# Side-chain swaps in a nanobody against a Saprospiraceae phage protein

The target was a phage protein from a Saprospiraceae bacterium.

Target sequence: MKEPKLFEKAIDWAKKKGFSNIKANTEDYETPVKFARDGEEDQPFIPDITATRLGSKNYVEIALKTDDTARRVSKWKLLSTLAAMKSGKLFLLAPKGHKAFTVDLIKKHHINATVESI

Starting nanobody, numbered sequentially along the chain: QVQLQESGGGLVQPGGSLRLSCAASGRSSDIHVMGWFRQAPGKGREFVASIIVGLSITDYTDSVKGRFTISRDNAKNTMYLQMNNLKPEDTATYYCARGGLGGPTYTVENYPHWGQGTQVTVSS

In silico complex, binder last:
């Protein structure tokens, strides 16, 4: 579970970018729709934030350094696909010190996403 | 390589039903996308329905919502399209396709693998 302060920054970013109907995997927000693989129902992919803009559905993820690259890559590829189906995008919001890692990761794994600082 | 074979097409009257099948060869544990597309004479292939295999997330073109249902039997490695309340405008060659994650499931370009097609004709 990511720190509430990071969610506050990400939600503020989304509001400033004109997103509405914000759901977030944090207290005081409706949790985004979860996605579980068959046989892995106890380990669902839970988007950090979902939001709409101009009728599109978008996914916003707080991008932190991690040792578990494979699961993060799978989640982001899925979210990028789901966004594209609804004319939206996957946004990866990186705090200070995390942006370069995030850019390298999506380049290496060919993930369609927009990386921004928060 | 993935090989795909459609079956279940035929001639039906308006209001009738058909169930198309797409048998896939090869195994993959990866999350991937399977789709149904159709092509009427003189037109391009158009999106009908998709399923994200492993998660059972589906999408449909507007004209078939509520009438068509895409599903999959994982044990048989077979995808289905149940088509109810068929209309003359549903007449086309139906193709199953397999693609990967990363792009929209409704675009032909995201599917490198295609079956040979099965004909569906809806006529009085």
């Amino acid at each position: 579970m990511k720190e509430p302060k990071l969610f506050e920054k990400a939600i503020d970013w989304a509001k400033k970018k004109g997103f509405s109907n914000i759901k977030a995997n944090t207290e005081d927000y409706e949790t985004p729709v979860k996605f579980a693989r068959d046989g892995e129902e106890d380990q669902p992919f839970i988007p950090d934030i979902t939001a709409t803009r101009l009728g599109s559905k978008n996914y916003v993820e707080i991008a932190l350094k991690t040792d578990d690259t494979a699961r993060r890559v799978s989640k982001w590829k899925l979210l990028s696909t789901l966004a594209a189906m609804k004319s939206g995008k996957l946004f990866l919001l990186a705090p200070k010190g995390h942006k370069a890692f995030t850019v390298d990761l999506i380049k290496k794994h060919h993930i369609n996403a927009t990386v921004e600082s928060i | 390589q993935v090989q795909l074979q459609e079956s279940g097409g035929g001639l039906v009257q308006p209001g009738g039903s058909l169930r198309l099948s797409c048998a896939a060869s090869g195994r993959s544990s990866d999350i991937h996308v399977m789709g149904w597309f159709r092509q009427a004479p003189g037109k391009g292939r158009e999106f009908v329905a998709s399923i994200i295999v492993g998660l059972s997330i589906t999408d449909y073109t507007d004209s078939v919502k509520g009438r068509f249902t895409i599903s999959r039997d994982n044990a048989k490695n077979t995808m289905y399209l149940q088509m109810n309340n068929l209309k003359p405008e549903d007449t086309a060659t139906y193709y199953c396709a397999r693609g990967g994650l990363g792009g929209p499931t409704y675009t032909v370009e995201n599917y490198p693998h295609w079956g040979q097609g099965t004909q569906v004709t809806v006529s009085s």

All structures and binding effects described here were computed, and none was measured.

## Step 1: leucine 101 to glutamate

Leu101, in the binder's CDR3, rested against Lys77, Leu78 and Thr81 on a target helix. Swapping it for glutamate was predicted to weaken binding greatly. The variant could not be placed reliably on the target, so its contacts were unknown. A charged group probably made a poor substitute for leucine's nonpolar surface.

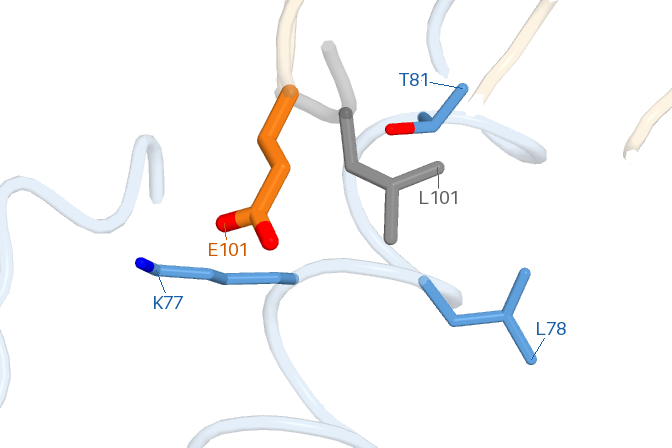
Leucine 101 to glutamate, overlaid on the earlier pose, with the old side chain gray, the new one orange and target Lys77, Leu78 and Thr81 blue. Throughout, dashed lines are the polar contacts of just the one model drawn; only those that persist from model to model count as bonds in the text.

## Step 2: threonine 107 to aspartate

Thr107, further along CDR3, had no consistent contact with the target. With aspartate there, the design came out ahead in the prediction and became the best design so far. Asp107 made no lasting contact either, so the contacts did not explain the gain.

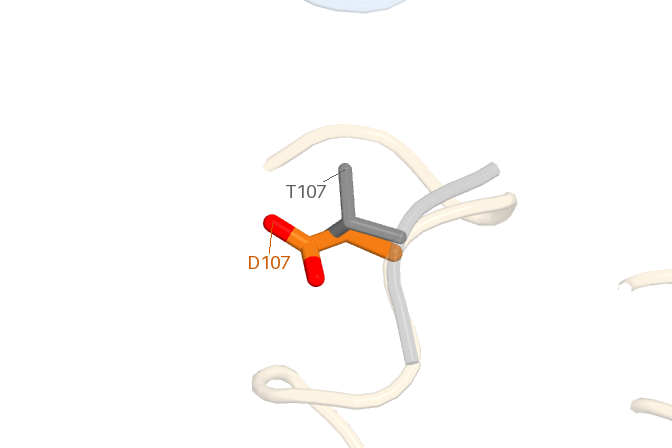
Threonine 107 to aspartate, with no target residue near enough to show.

## Step 3: proline 104 to phenylalanine

The binder's Pro104, in CDR3, sat against Ala84 and Met85 of the target helix. Predicted affinity fell sharply with phenylalanine in its place.

Phe104 kept only the Ala84 contact. The backbone of binder Gly102 traded a hydrogen bond to target Ser80 for one to the backbone of Lys77. Binder Ile57 also reached target Met85, and binder Asn74 bonded to target Asp38. These additions apparently could not make up for losing proline, whose ring may have held the loop in shape.

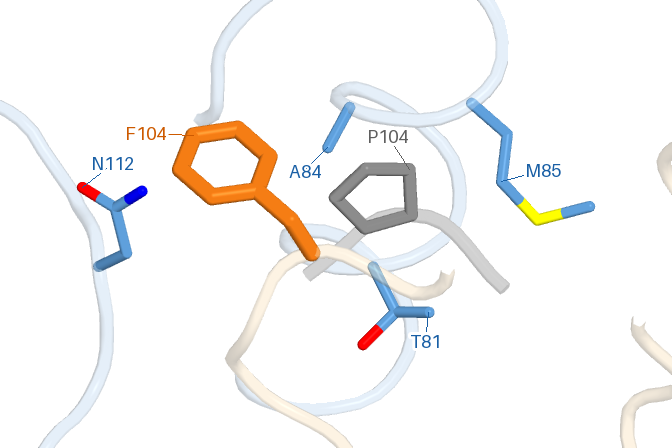
Proline 104 to phenylalanine, with target Thr81, Ala84, Met85 and Asn112.

## Step 4: tyrosine 106 to phenylalanine

Tyr106 in CDR3 only grazed target Ala84 and Met85. Removing its hydroxyl left predicted binding about the same, and tyrosine was retained. Phe106 settled against Met85, and the result suggested that the hydroxyl contributed little in this design.

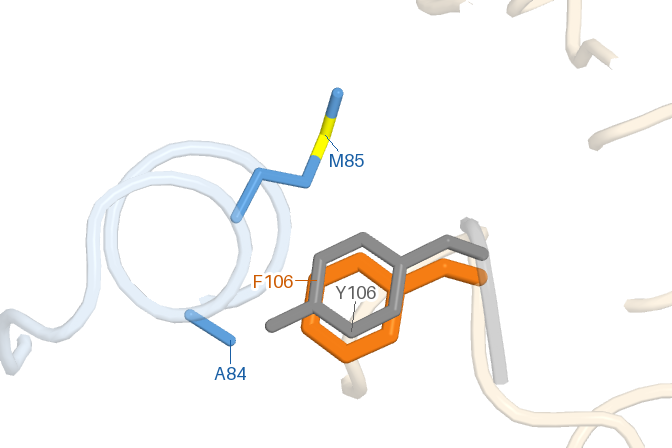
Tyrosine 106 to phenylalanine, beside target Ala84 and Met85.

## Step 5: isoleucine 52 to serine

Ile52, in the binder's CDR2, made light contact with target Leu78, Thr81 and Leu82. The serine variant was a much poorer predicted binder. No dependable bound structure emerged, but a small polar residue may have left a gap opposite the two target leucines.

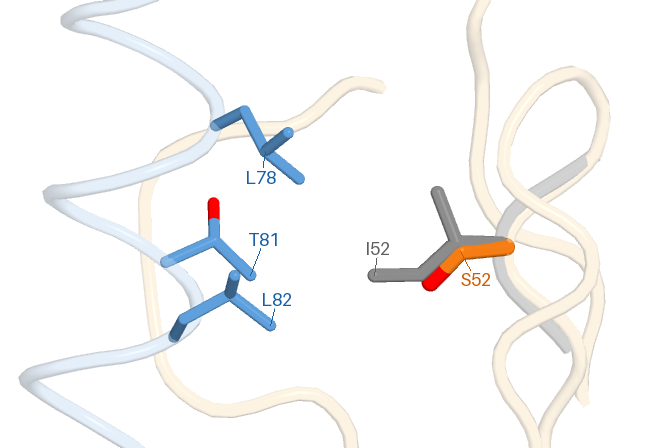
Isoleucine 52 to serine, overlaid on the earlier pose near target Leu78, Thr81 and Leu82.

## Step 6: leucine 101 to tyrosine

This swap put an aromatic ring where the binder's Leu101 met target Lys77, Leu78 and Thr81. It was expected to hurt binding and was dropped. Tyr101 lost Leu78 and only brushed the other two, so the larger, flatter side chain seemed to fit the helix less closely.

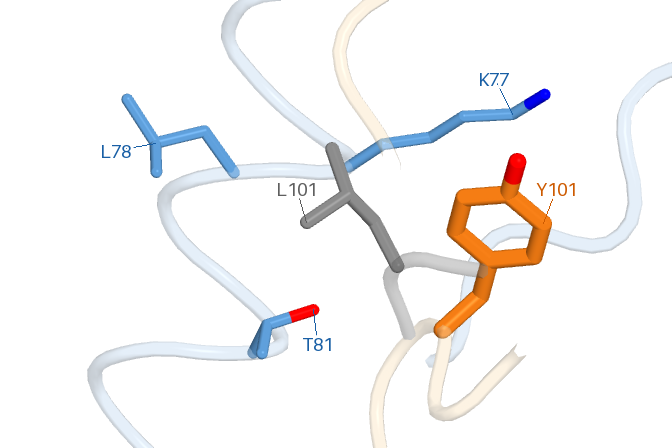
Leucine 101 to tyrosine, with target Lys77, Leu78 and Thr81.

## Step 7: isoleucine 52 to valine

Binder Ile52, still lightly touching target Leu78, Thr81 and Leu82, was shortened by one carbon. The variant came out behind in the prediction, though less severely than with serine. Val52 lay against target Met85 instead. Staying nonpolar probably limited the damage, while isoleucine's extra reach still appeared to matter.

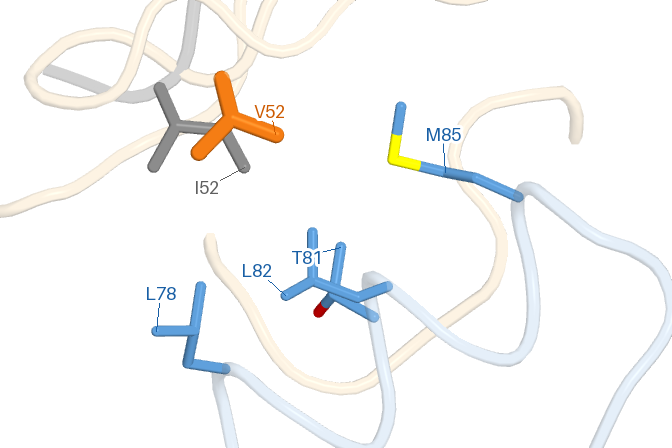
Isoleucine 52 to valine, with target Leu78, Thr81, Leu82 and Met85.

## Step 8: leucine 55 to glutamate

Leu55 in CDR2 touched both a target loop, at Phe35, Ala36 and Arg37, and the helix, at Leu78. Glutamate here was predicted to weaken binding by a large margin.

Glu55 still lay against Phe35, Arg37 and Leu78, and it hydrogen-bonded to the Ala36 backbone. Binder Gly54 and Asn74 gained hydrogen bonds to target Asp38, while binder Ile31 lost target Arg37 and binder Gly102 lost its bond to target Ser80. The cost of taking a carboxylate out of water, next to nonpolar side chains, likely outweighed the new bonds.

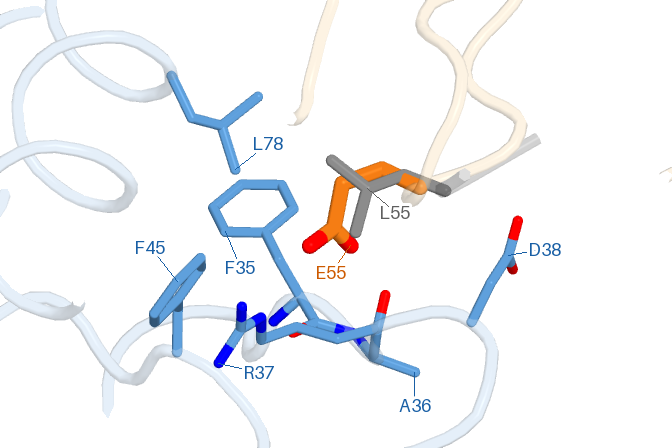
Leucine 55 to glutamate, among target Phe35, Ala36, Arg37, Asp38, Phe45 and Leu78.

## Step 9: leucine 55 to lysine

Next, a positive charge replaced the binder's Leu55 against target Phe35, Ala36, Arg37 and Leu78. Predicted affinity dropped steeply. Lys55 kept those partners, reached target Phe45 and hydrogen-bonded to the backbones of Phe35 and Ala36. Together with the glutamate result, this suggested that the site tolerated charge of either sign poorly, however well connected the residue looked.

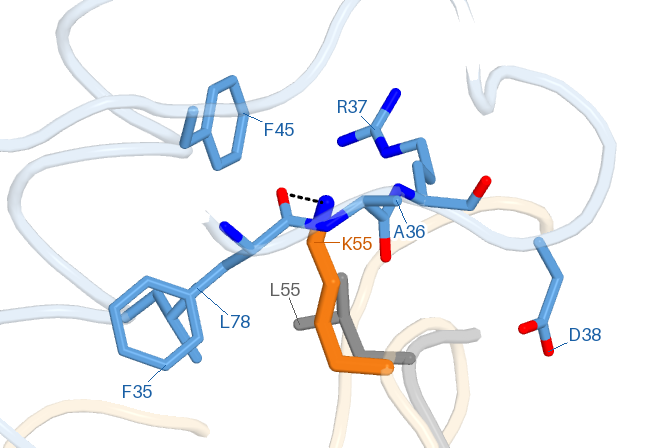
Leucine 55 to lysine, among target Phe35, Ala36, Arg37, Asp38, Phe45 and Leu78.

## Step 10: isoleucine 52 to threonine

Threonine, shaped like valine but carrying a hydroxyl, replaced binder Ile52 at the edge of target Leu78, Thr81 and Leu82. The prediction put it far behind the best design so far. Thr52 had no persistent target contact. Across the swaps at this position, lost size appeared costly, and added polarity more so.

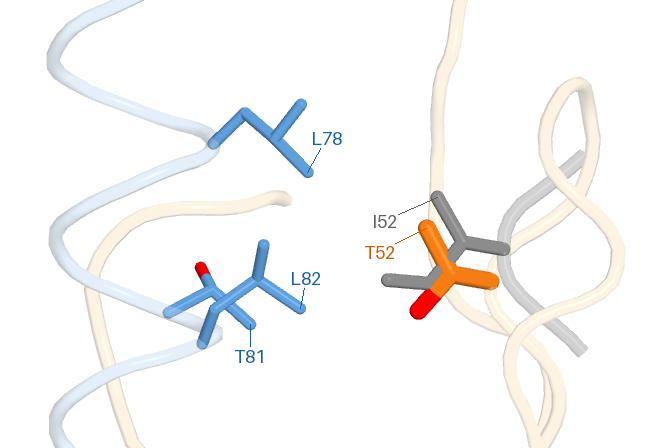
Isoleucine 52 to threonine, near target Leu78, Thr81 and Leu82.

## Step 11: aspartate 59 to isoleucine

Asp59 in CDR2 leaned on target Met85. Isoleucine there made a far poorer predicted binder. Ile59 touched the same methionine, so the contacts offered no explanation. A nonpolar neighbor on the target did not guarantee that a nonpolar swap would help.

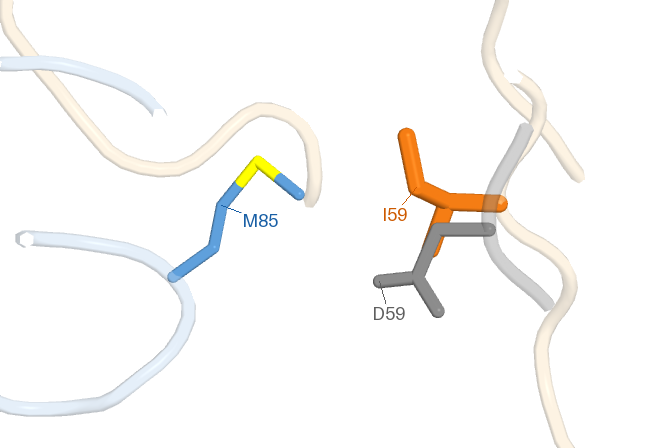
Aspartate 59 to isoleucine, beside target Met85.

## Step 12: glycine 102 to asparagine

The backbone of Gly102, in CDR3, hydrogen-bonded to target Ser80 and Thr81. Asparagine was predicted to strengthen binding, and it joined Asp107 in the best design so far.

Asn102 lacked those bonds and made only glancing contact with target Thr81 and His110. The contacts did not account for the improvement, although replacing a flexible glycine may have steadied the loop.

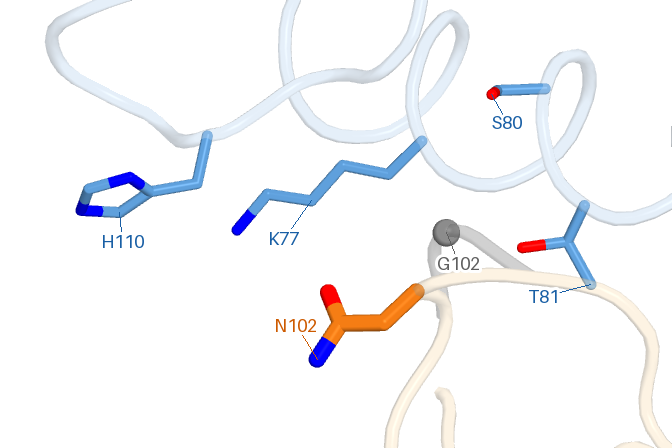
Glycine 102 to asparagine, with target Lys77, Ser80, Thr81 and His110.

## Step 13: leucine 101 to serine

Binder Leu101 now had a backbone hydrogen bond to target Thr81, in addition to resting on Lys77, Leu78 and Thr81. With serine, predicted affinity fell.

The nanobody shifted on the target, leaving Ser101 skimming Thr81, Ala84 and Met85. Binder Leu55 left target Phe35 and Ala36 and picked up Leu82, and binder Ile31 lost target Arg37. Binder Ile52 reached target Met85, and the binder's Gly54 backbone bonded to target Asp38. Leucine's bulk had probably helped fix the nanobody's position along the helix.

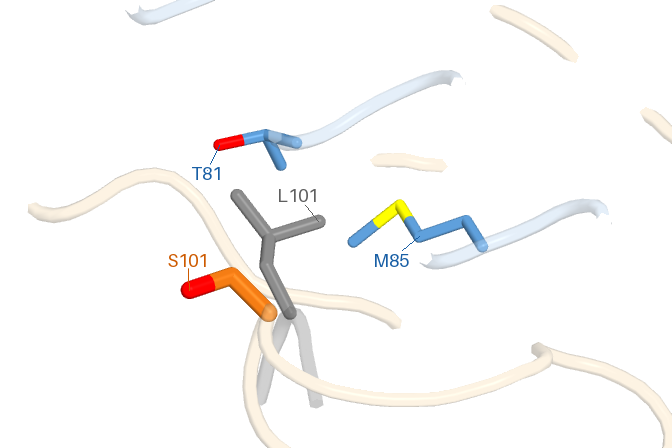
Leucine 101 to serine, with the earlier binder overlaid on the new pose near target Thr81 and Met85.

## Step 14: proline 104 to valine

Valine, close to proline in size, replaced the binder's Pro104 against target Ala84 and Met85. This swap was expected to hurt binding badly. Val104 held no stable target contact, and binder Tyr106 lost Met85, although binder Asn74 gained a hydrogen bond to target Asp38. Since both a large and a modest nonpolar replacement fared poorly, proline's backbone constraint was the likelier asset.

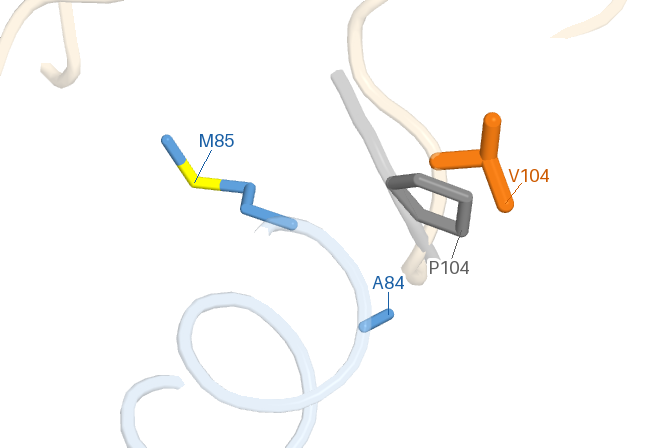
Proline 104 to valine, beside target Ala84 and Met85.

## Step 15: glycine 103 to valine

Gly103 in CDR3 just reached target Thr81. Giving it a valine side chain left the design far behind in the prediction.

Val103 made faint contacts with target Thr81, Ala84 and Asn112. Binder Asn102 gained hydrogen bonds to target Thr81 and the His110 backbone, and binder Asn74 gained one to target Asp38. The loop may have needed a turn here that was easy for glycine and strained for a branched residue.

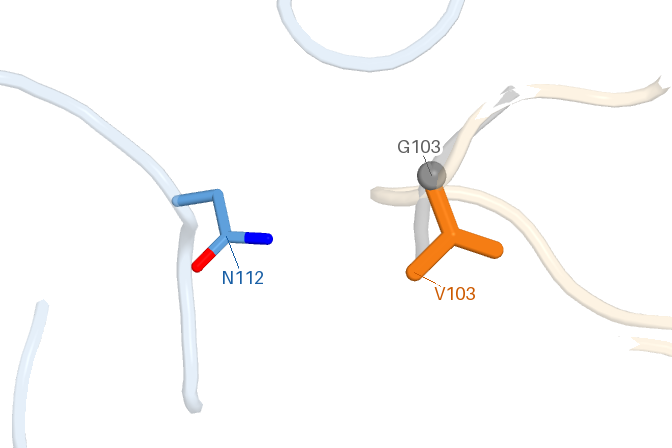
Glycine 103 to valine, near target Asn112.

## Step 16: threonine 105 to isoleucine

The binder's Thr105, also in CDR3, lay against target Met85. Isoleucine brought a large fall in predicted affinity. The variant's placement was too uncertain to read contacts from, which left open whether the added bulk or the missing hydroxyl was responsible.

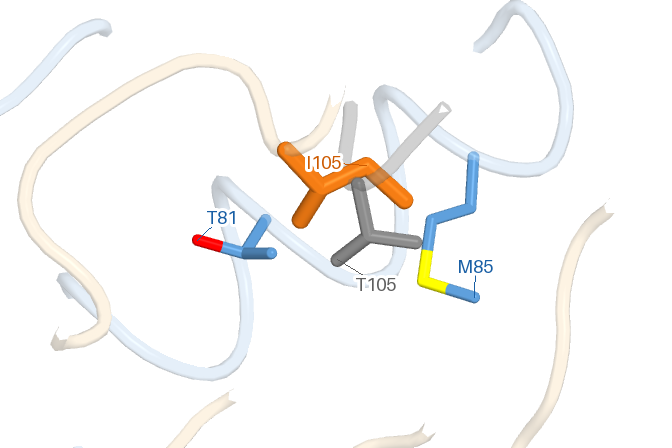
Threonine 105 to isoleucine, with target Thr81 and Met85.

## Step 17: leucine 55 to phenylalanine

Binder Leu55 still bridged target Phe35, Ala36 and Arg37 in the loop and Leu78 in the helix. Phenylalanine made a better predicted binder, and it was carried forward with Asn102 and Asp107.

Phe55 kept all of leucine's partners and added target Phe45, while binder Leu101 lost target Leu78 and binder Tyr106 lost target Met85. Lysine had also reached Phe45, so reach alone was not enough. The gain probably came from filling the space beside two target phenylalanines with an uncharged ring.

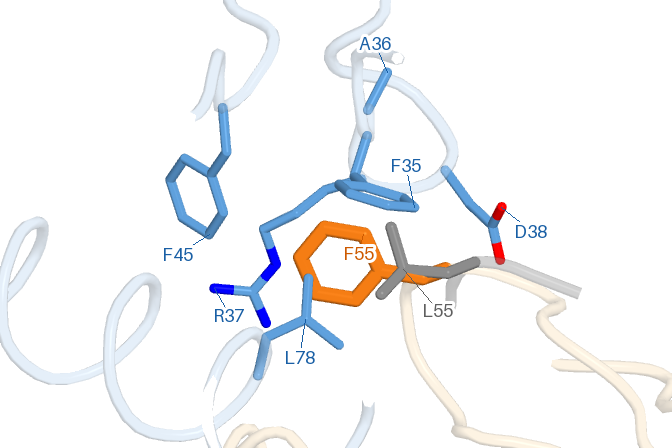
Leucine 55 to phenylalanine, among target Phe35, Ala36, Arg37, Asp38, Phe45 and Leu78.

## Step 18: leucine 101 to glutamate, alongside Phe55, Asn102 and Asp107

In the best design so far, binder Leu101 contacted target Lys77 and Thr81. Glutamate was predicted to weaken binding, though by less than it had in the starting design.

Glu101 lay along Lys77 and formed a salt bridge with it, but lost Thr81. Binder Ile52 picked up that threonine, and binder Asn102 hydrogen-bonded to the backbones of target His110 and Asn112. Salt bridges compete with water, and this one apparently did not repay the loss of leucine's nonpolar fit.

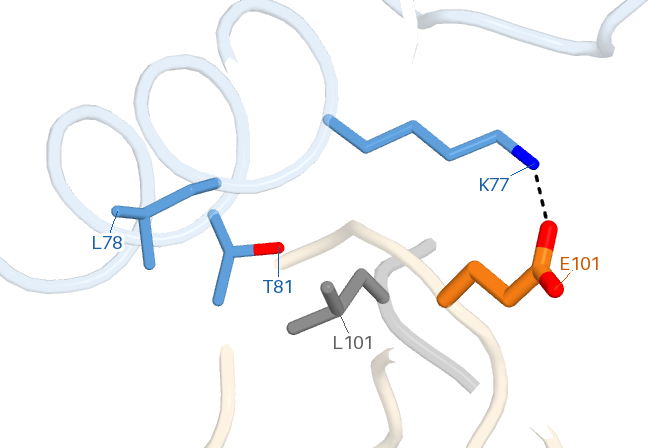
Leucine 101 to glutamate, with target Lys77, Leu78 and Thr81.

## The final design

The best design overall came from step 17 and carried three swaps: threonine 107 to aspartate, glycine 102 to asparagine and leucine 55 to phenylalanine. It was a far better predicted binder than the starting nanobody, and its interface was modelled with confidence.

Final sequence: QVQLQESGGGLVQPGGSLRLSCAASGRSSDIHVMGWFRQAPGKGREFVASIIVGFSITDYTDSVKGRFTISRDNAKNTMYLQMNNLKPEDTATYYCARGGLNGPTYDVENYPHWGQGTQVTVSS

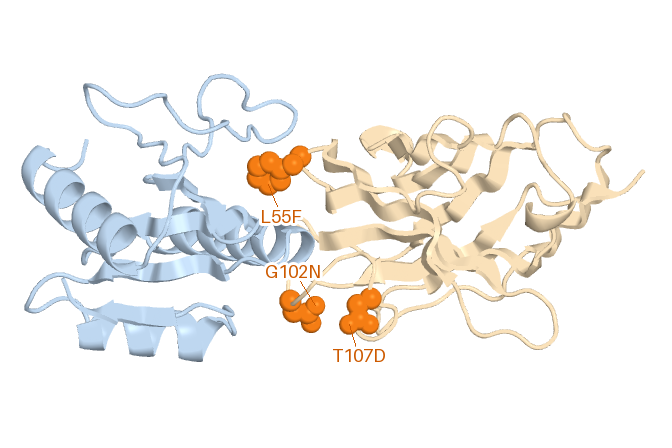
The whole final complex, with the target pale blue, the binder pale orange and binder Phe55, Asn102 and Asp107 as orange spheres.

## What this target wanted from a binder

The predictions favored nonpolar CDR2 side chains where the target's loop met its helix. Binder position 55 did best as phenylalanine, touching target Phe35, Ala36, Arg37, Phe45 and Leu78. Binder position 52 preferred isoleucine, against target Leu78. Around them, binder Ile57 met target Phe35 and Leu82, binder Gly54 and Ser56 hydrogen-bonded to target Asp38, and Ile31 of CDR1 met target Arg37 and Ser74, though none of these surrounding positions was varied.

Along the helix, the predictions favored binder Leu101 on target Lys77 and Thr81, binder Pro104 on target Ala84, and binder Thr105 and Asp59 on target Met85. They also favored asparagine at binder position 102, glycine at 103 and aspartate at 107, none of which had a firm target contact in the final complex. Binder position 106 accepted tyrosine or phenylalanine.

The swaps to avoid in the binder, according to the predictions, were either charge at 55, smaller or polar residues at 52, glutamate, serine or tyrosine at 101, and replacement of Pro104. Adding branched nonpolar side chains at 59, 103 or 105 was also heavily disfavored. New hydrogen bonds or a salt bridge often appeared in poorer predicted binders, so they were a weaker guide than nonpolar fit and the likely shape of CDR3.